The binder covers a surface of its target, a nucleotidyltransferase family protein from Micrococcales, where a helix rich in phenylalanine adjoins a loop and charged side chains line the edges.

Target sequence: MTGISYDPERLREIGERYGVARLDVFGSASRGDGHSESDIDLLYEFKPGTRLGFAFFALEDELTELFGRPVDLVARDSVNEYIRPQVVLDARPLYAA

Starting design, a 92-residue helical minibinder: QRRRAAAARARRRREREEVLDAFEGDPEARAMVEGILRNGLTPRARRILLERLSEEELELVADYLHEIAIEGHDSRLLRFLRELYHEMKARQ

In silico complex, binder last:
């Protein structure tokens, strides 16, 4: 993740707490084109059986605090129908369980 | 595709019924929640969810709505739920 400082151990703890299987960064944060206030775009997958409800927004808040800027979470399953395939080509691993 | 869509609708119907079953002891709340789940988001829906329901009841409805929003890629519903979550947190 280019130009964004964060604590990797804290990221691991958040991922474990919320049942996250994978996070990849894409968009401007992946390429380093973003300015300091641009959102961080993340593709996510949850572990099987994970259902967050309101906790989904707690996850957003913790990731926003971790990276110091707003986080936009996008379901990996939405890519082929809603997001151009080029997004996947630019994605870089951030977290895996 | 049509079989998968039909299965998804059936699953959502069962999940909606499970949510409504939590309100069987409060017919007025049940009717209000059923209206929200059937007719969607209105300013009245926000007031009902925040002011009429206990935290536990609100969480049940929000869990269902969140699943619907994710499955449908419904950014408006996600925004509504995010605002609801933060308003609930601010009231604690």
């Amino acid at each position: 993740m280019t130009g964004i400082s964060y604590d990797p151990e804290r990221l691991r703890e958040i991922g474990e707490r919320y049942g996250v299987a994978r996070l990849d960064v894409f968009g401007s944060a992946s390429r380093g084109d973003g300015h300091s206030e641009s959102d961080i775009d993340l593709l996510y997958e949850f572990k099987p059986g994970t259902r967050l409800g309101f906790a989904f927004f707690a996850l957003e808040d913790e990731l926003t605090e971790l990276f110091g800027r707003p986080v936009d979470l996008v379901a990996r399953d939405s890519v082929n129908e809603y997001i151009r395939p080029q997004v996947v080509l630019d994605a870089r691993p951030l977290y895996a369980a | 595709q049509r079989r998968r869509a039909a299965a998804a609708r059936a699953r959502r119907r069962r999940e909606r019924e499970e949510v409504l079953d939590a309100f069987e002891g409060d017919p007025e709340a049940r009717a209000m929640v059923e209206g929200i789940l059937r007719n969607g988001l209105t300013p009245r829906a926000r007031r009902i969810l925040l002011e009429r329901l206990s935290e536990e009841e609100l969480e049940l409805v929000a869990d269902y709505l969140h699943e619907i929003a994710i499955e449908g890629h419904d950014s408006r519903l996600l925004r509504f739920l995010r605002e609801l979550y933060h308003e609930m947190k601010a009231r604690q």

All structures are models, and computation rather than measurement decides whether a change strengthens, weakens or maintains binding. Mutations are always in the binder, and the starting design serves as the current lead until a mutant outperforms it.

What does E15Y+L58M+Y85V do? Glu15 forms a salt bridge with target Arg51, Leu58 rests on target Phe54, and Tyr85 spans target Phe54, Phe57 and Ala58. The mutant underperforms badly in silico, with no reliable bound model. Losing a charge pair and a broad aromatic surface could both matter.

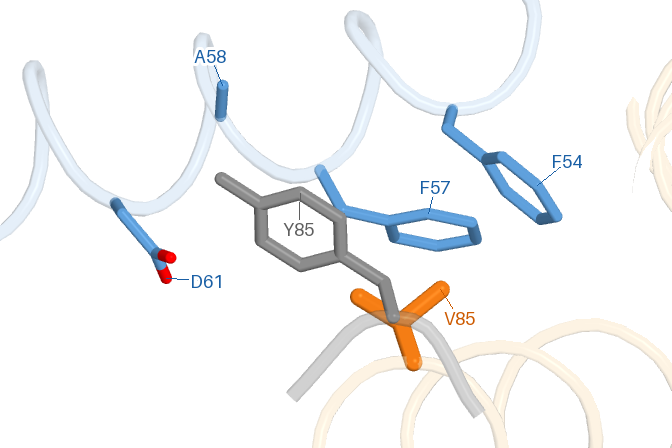
Y85V near target Phe54, Phe57, Ala58 and Asp61, with the old side chain gray, the new one orange and target residues blue. Only one of the repeated predictions is pictured each time, with dashes for its possible hydrogen bonds; a bond that most other predictions lack is treated as absent in the text.

How does E15P+H66F+L84N fare? Glu15 pairs with target Arg51, His66 lies against target Gly53, Phe56 and Phe57, and Leu84 meets target Phe54. It falls far below the current lead in silico and cannot be placed with confidence. Proline may disrupt the first helix, and asparagine is polar for a hydrophobic contact.

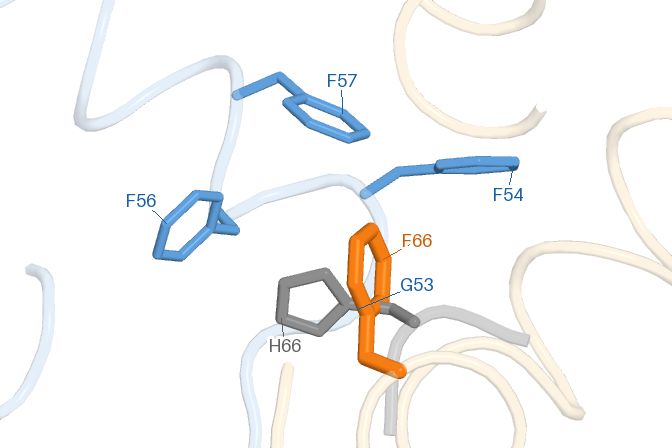
H66F near target Gly53, Phe54, Phe56 and Phe57.

What follows from E59F+G72T, at two fourth-helix positions without steady target contacts? The mutant outperforms the starting design in silico and becomes the current lead. Phe59 packs against target Phe54, while Asp63 and His66 gain hydrogen bonds to the target backbone at Phe54 and Gly53, respectively. The added ring is a plausible cause, though Thr72, still without a steady contact, may help indirectly.

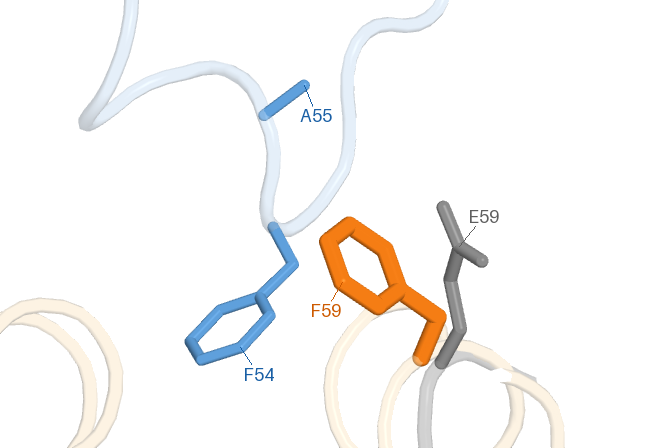
E59F near target Phe54 and Ala55.

Consider L78V+L84V+Y85D: Leu78 grazes target Phe57, Leu84 meets target Phe54, and Tyr85 covers both rings and target Ala58. What happens? In silico the mutant underperforms severely, and its placement is uncertain. Shorter side chains probably leave gaps, and aspartate brings charge to a nonpolar patch.

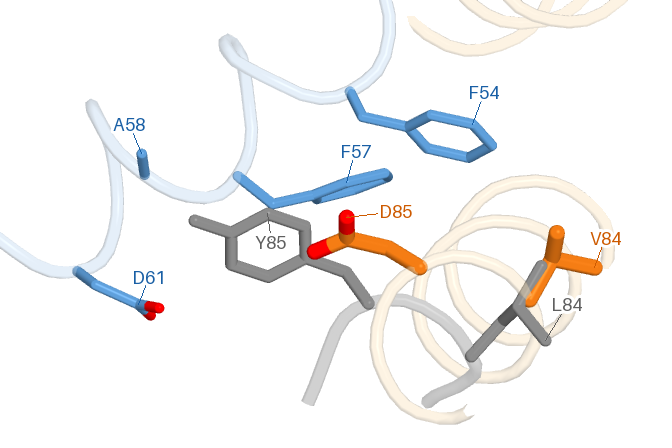
Y85D+L84V near target Phe54, Phe57, Ala58 and Asp61.

What about A62Y+H66Y+H86K? Ala62 sits against target Phe54, His66 combines ring packing with its bond to target Gly53, and His86 hydrogen-bonds to target Asp61. This mutant trails by a wide margin in silico. No dependable complex emerges, perhaps because two tyrosines crowd the interface.

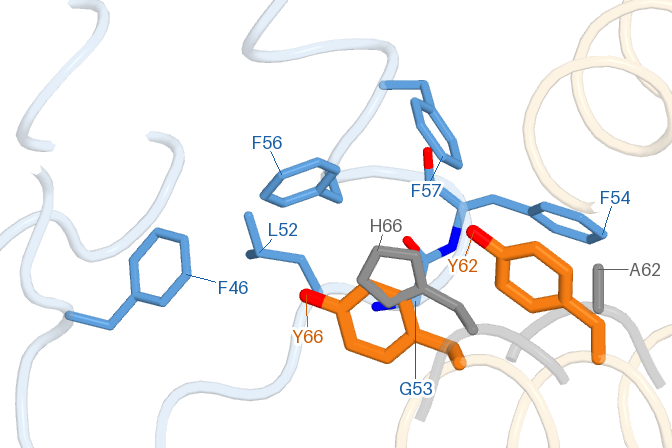
H66Y+A62Y near target Phe46, Leu52, Gly53, Phe54, Phe56 and Phe57.

Where does A62V+L84Y+Y85Q land, given that Ala62, Leu84 and Tyr85 all touch target Phe54? It greatly underperforms in silico, without a trustworthy binding arrangement. Reshaping three neighbors of one ring may spoil their fit, but no single mutation can be blamed.

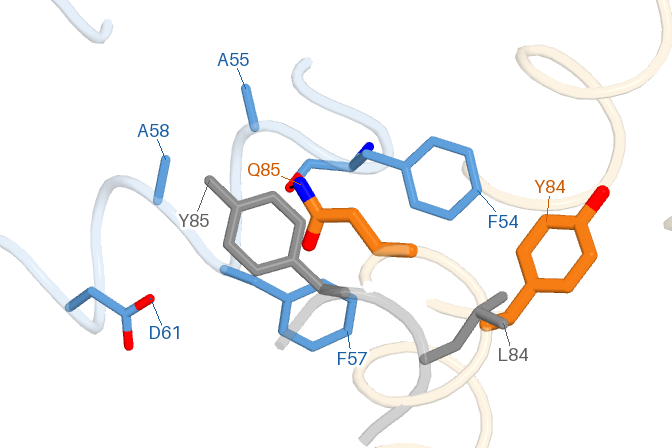
Y85Q+L84Y near target Phe54, Ala55, Phe57, Ala58 and Asp61.

What is the effect of R82Q+L84W? Arg82 lies along target Phe57 and pairs with target Glu60, while Leu84 contacts target Phe54. The in silico result is far poorer, and the binder's position is unresolved. Glutamine cannot form the salt bridge, and tryptophan may be too bulky.

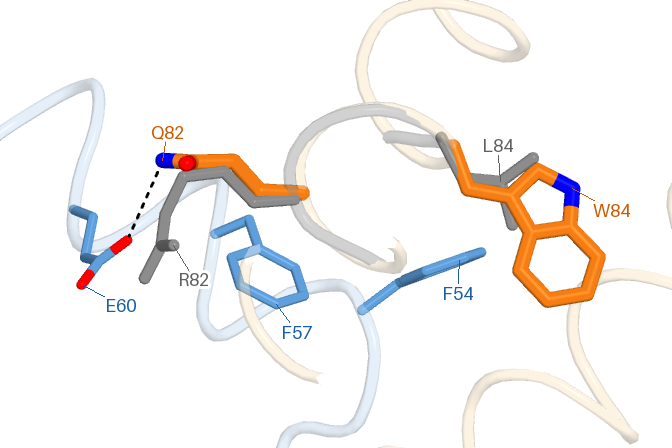
R82Q+L84W near target Phe54, Phe57 and Glu60.

What does A62L alone do to the spot where Ala62 meets target Phe54? The mutant underperforms in silico. Leu62 still touches that ring and binder Leu81 joins it, but binder Leu58 and Leu84 lose contact with it. The larger side chain seems to displace its neighbors, a cost that a new salt bridge from binder Lys89 to target Asp61 does not offset.

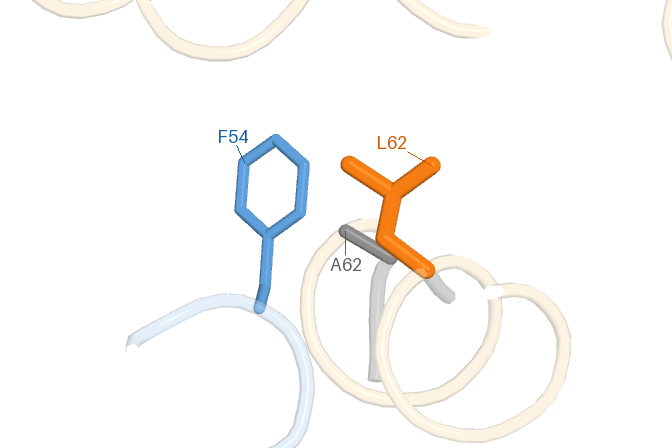
A62L near target Phe54.

How does D63S compare, when Asp63 lies against target Gly53 and hydrogen-bonds to the backbone of target Phe54? It outperforms in silico and takes over as the current lead. Ser63 keeps both interactions, so the contacts do not explain the gain. A small, neutral hydroxyl may be easier to bury than a carboxylate.

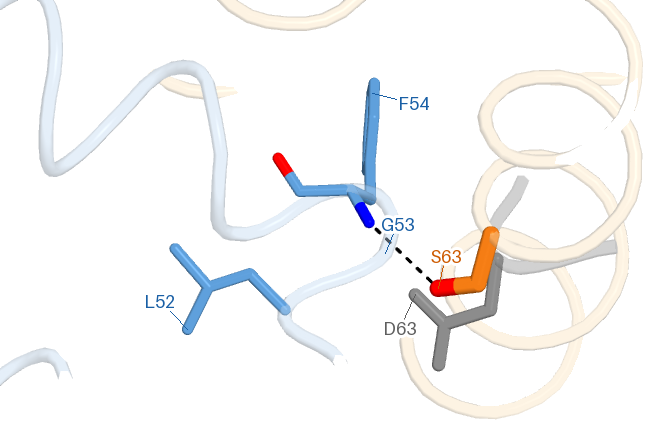
D63S near target Leu52, Gly53 and Phe54.

What comes of Y85K, which replaces the ring lying across target Phe54, Phe57 and Ala58? The mutant underperforms heavily in silico and yields no credible complex. This single mutation isolates the importance of Tyr85. Its broad, flat surface probably supplies packing that lysine cannot, consistent with the mutants carrying valine, aspartate or glutamine here.

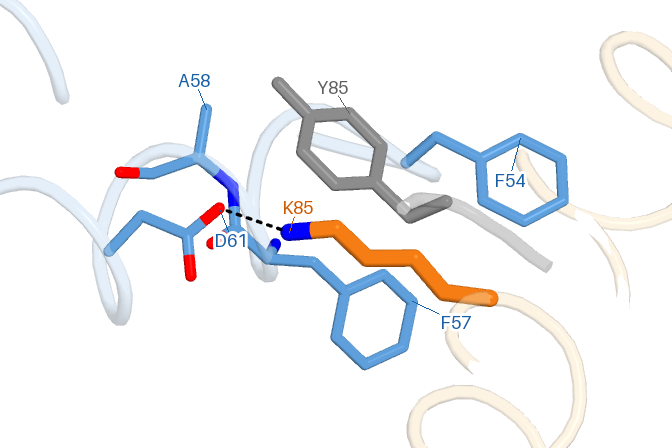
Y85K near target Phe54, Phe57, Ala58 and Asp61.

And E67Y+I70V? Glu67 forms a salt bridge with target Arg51, and Ile70 brushes target Tyr44. The mutant roughly matches the current lead in silico and is not kept. Tyr67 packs against target Arg51 and Gly53, while Val70 skims target Tyr44 and Ala75. Binder Glu15 regains its intermittent pairing with Arg51, which may help compensate for the lost charge.

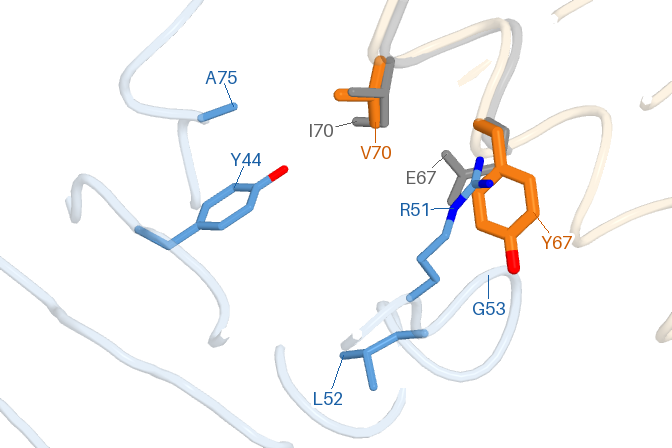
E67Y+I70V near target Tyr44, Arg51, Leu52, Gly53 and Ala75.

Leu58 and Phe59 both rest on target Phe54, so what does L58E+F59M bring? A steep drop in silico follows. Met59 still reaches the ring, but Glu58 has no steady contact, and Ser63 loses both its packing and its backbone hydrogen bond. Thinner hydrophobic cover may let the helix shift.

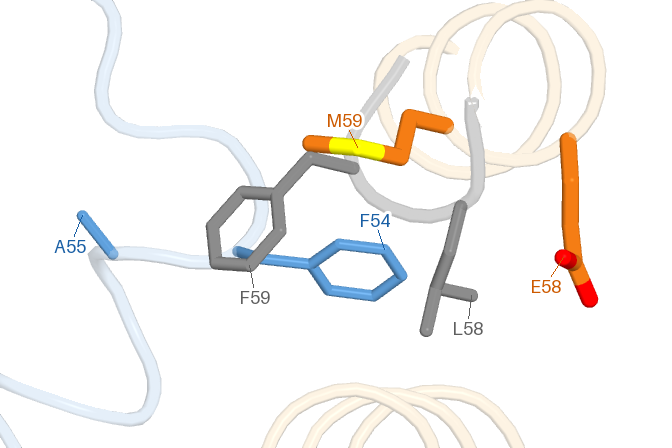
F59M+L58E near target Phe54 and Ala55.

How does S63F+H66Q+L84R perform? Ser63 and His66 bond to the target backbone, His66 also meets target Gly53, Phe56 and Phe57, and Leu84 touches target Phe54. The mutant underperforms sharply in silico. Phe63 lies along target Arg51, Leu52 and Gly53, Gln66 retains only target Phe56, and Arg84 still touches Phe54. Both backbone bonds vanish, which likely outweighs added contacts from binder Glu15 and Ile70.

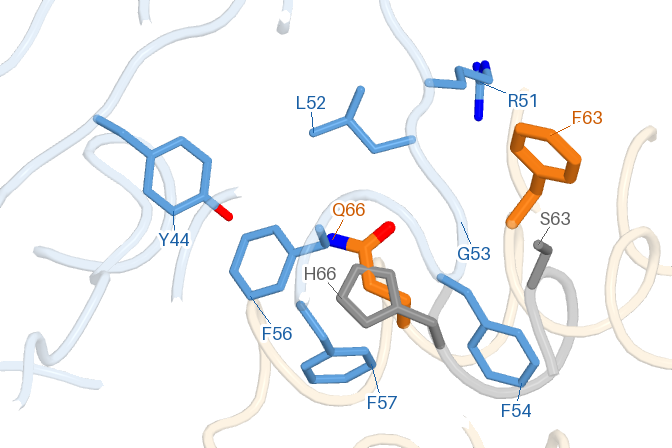
H66Q+S63F near target Tyr44, Arg51, Leu52, Gly53, Phe54, Phe56 and Phe57.

What happens with A62G, which removes the methyl group facing target Phe54? The mutant is about level in silico, and the current lead stays. Gly62 hardly reaches the ring, but binder Leu81 now packs against it. Alongside the leucine result, this suggests that being small matters more here than making contact.

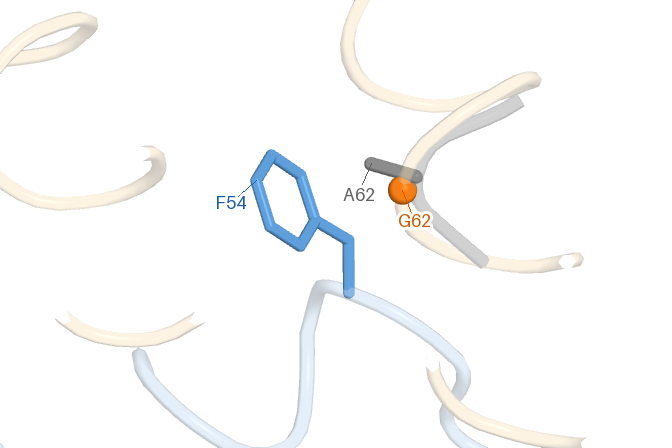
A62G near target Phe54.

What results from S63E+H66F, replacing the two residues bonded to the backbone of target Phe54 and Gly53? In silico it does much worse than the current lead. Glu63 only grazes target Arg51 and Gly53, and Phe66 touches target Gly53 and Phe56 but not Phe57. Binder Leu78 and Lys89 gain contacts, yet losing both hydrogen bonds again appears costly.

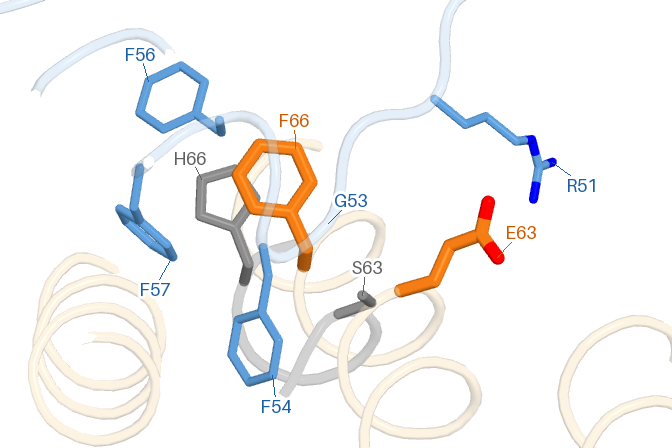
H66F+S63E near target Arg51, Gly53, Phe54, Phe56 and Phe57.

How does E57Q+E67D+L78H turn out? Binder Glu57 has no steady target contact, Glu67 pairs with target Arg51, and Leu78 lightly touches target Phe57. The mutant outperforms in silico, and all three mutations enter the current lead. Asp67 keeps the salt bridge, binder Glu15 joins it, His78 packs against Phe57, and Gln57 still lacks a steady contact. Fuller ring packing and charge pairing may both help, but their shares cannot be separated.

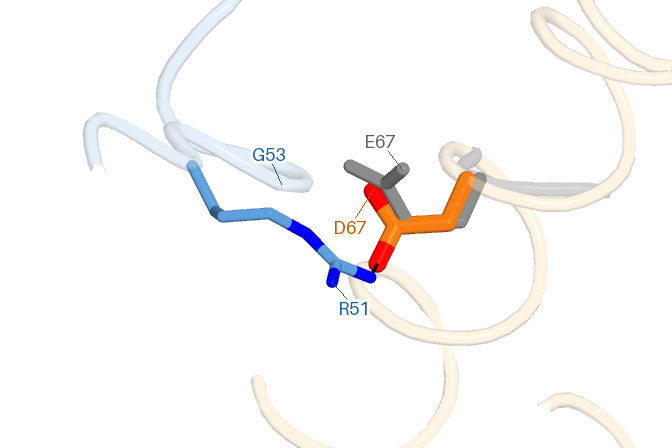
E67D near target Arg51 and Gly53.

What does R9A+I70V change, with Arg9 making no steady target contact and Ile70 just reaching target Tyr44? Performance in silico is essentially unchanged, so neither mutation is retained. Ala9 and Val70 behave like their predecessors, although His78 gains contact with target Phe56. Both positions seem peripheral.

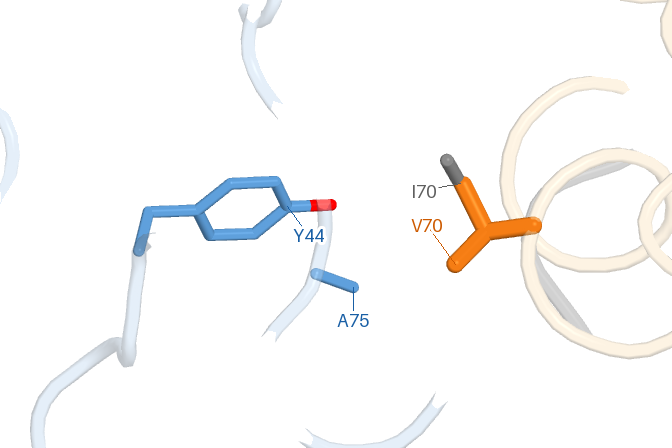
I70V near target Tyr44 and Ala75.

The best design overall carries E57Q+E59F+D63S+E67D+G72T+L78H. It far outperforms the starting design in silico, with a confidently predicted interface in which Phe59 also reaches target Ala55 and binder His73 rests on target Ser78 and Tyr82.

Final sequence: QRRRAAAARARRRREREEVLDAFEGDPEARAMVEGILRNGLTPRARRILLERLSEEQLFLVASYLHDIAIETHDSRLHRFLRELYHEMKARQ

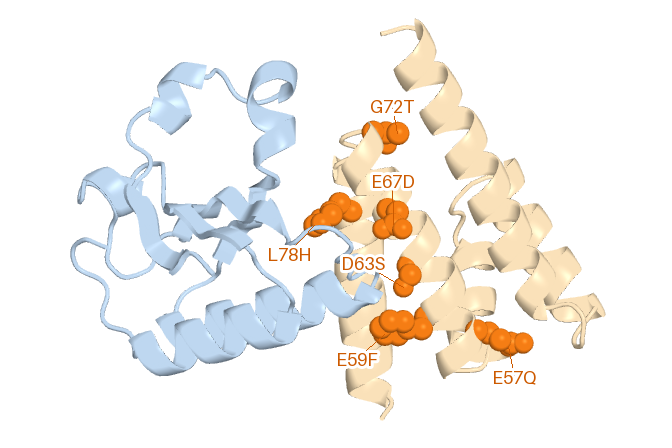
The final complex, with the target pale blue, the binder pale orange and side chains that differ from the start as orange spheres.

For this target, the predictions favor close packing around its Phe54 and Phe57. On the binder, that means tyrosine at 85, the best-supported requirement, and a small residue at 62. With less certainty, they also favor phenylalanine at 59, leucine at 84 and histidine at 78. Ser63 and His66 supply hydrogen bonds to the target backbone. At the rim, binder Glu15 and Asp67 pair with target Arg51, binder Arg82 with target Glu60, and binder His86 with target Asp61, though none is shown to be essential alone. The models argue against bulk at 62, charge in place of hydrophobic packing at 58 or 85, and replacements at 63 and 66 that give up the backbone bonds.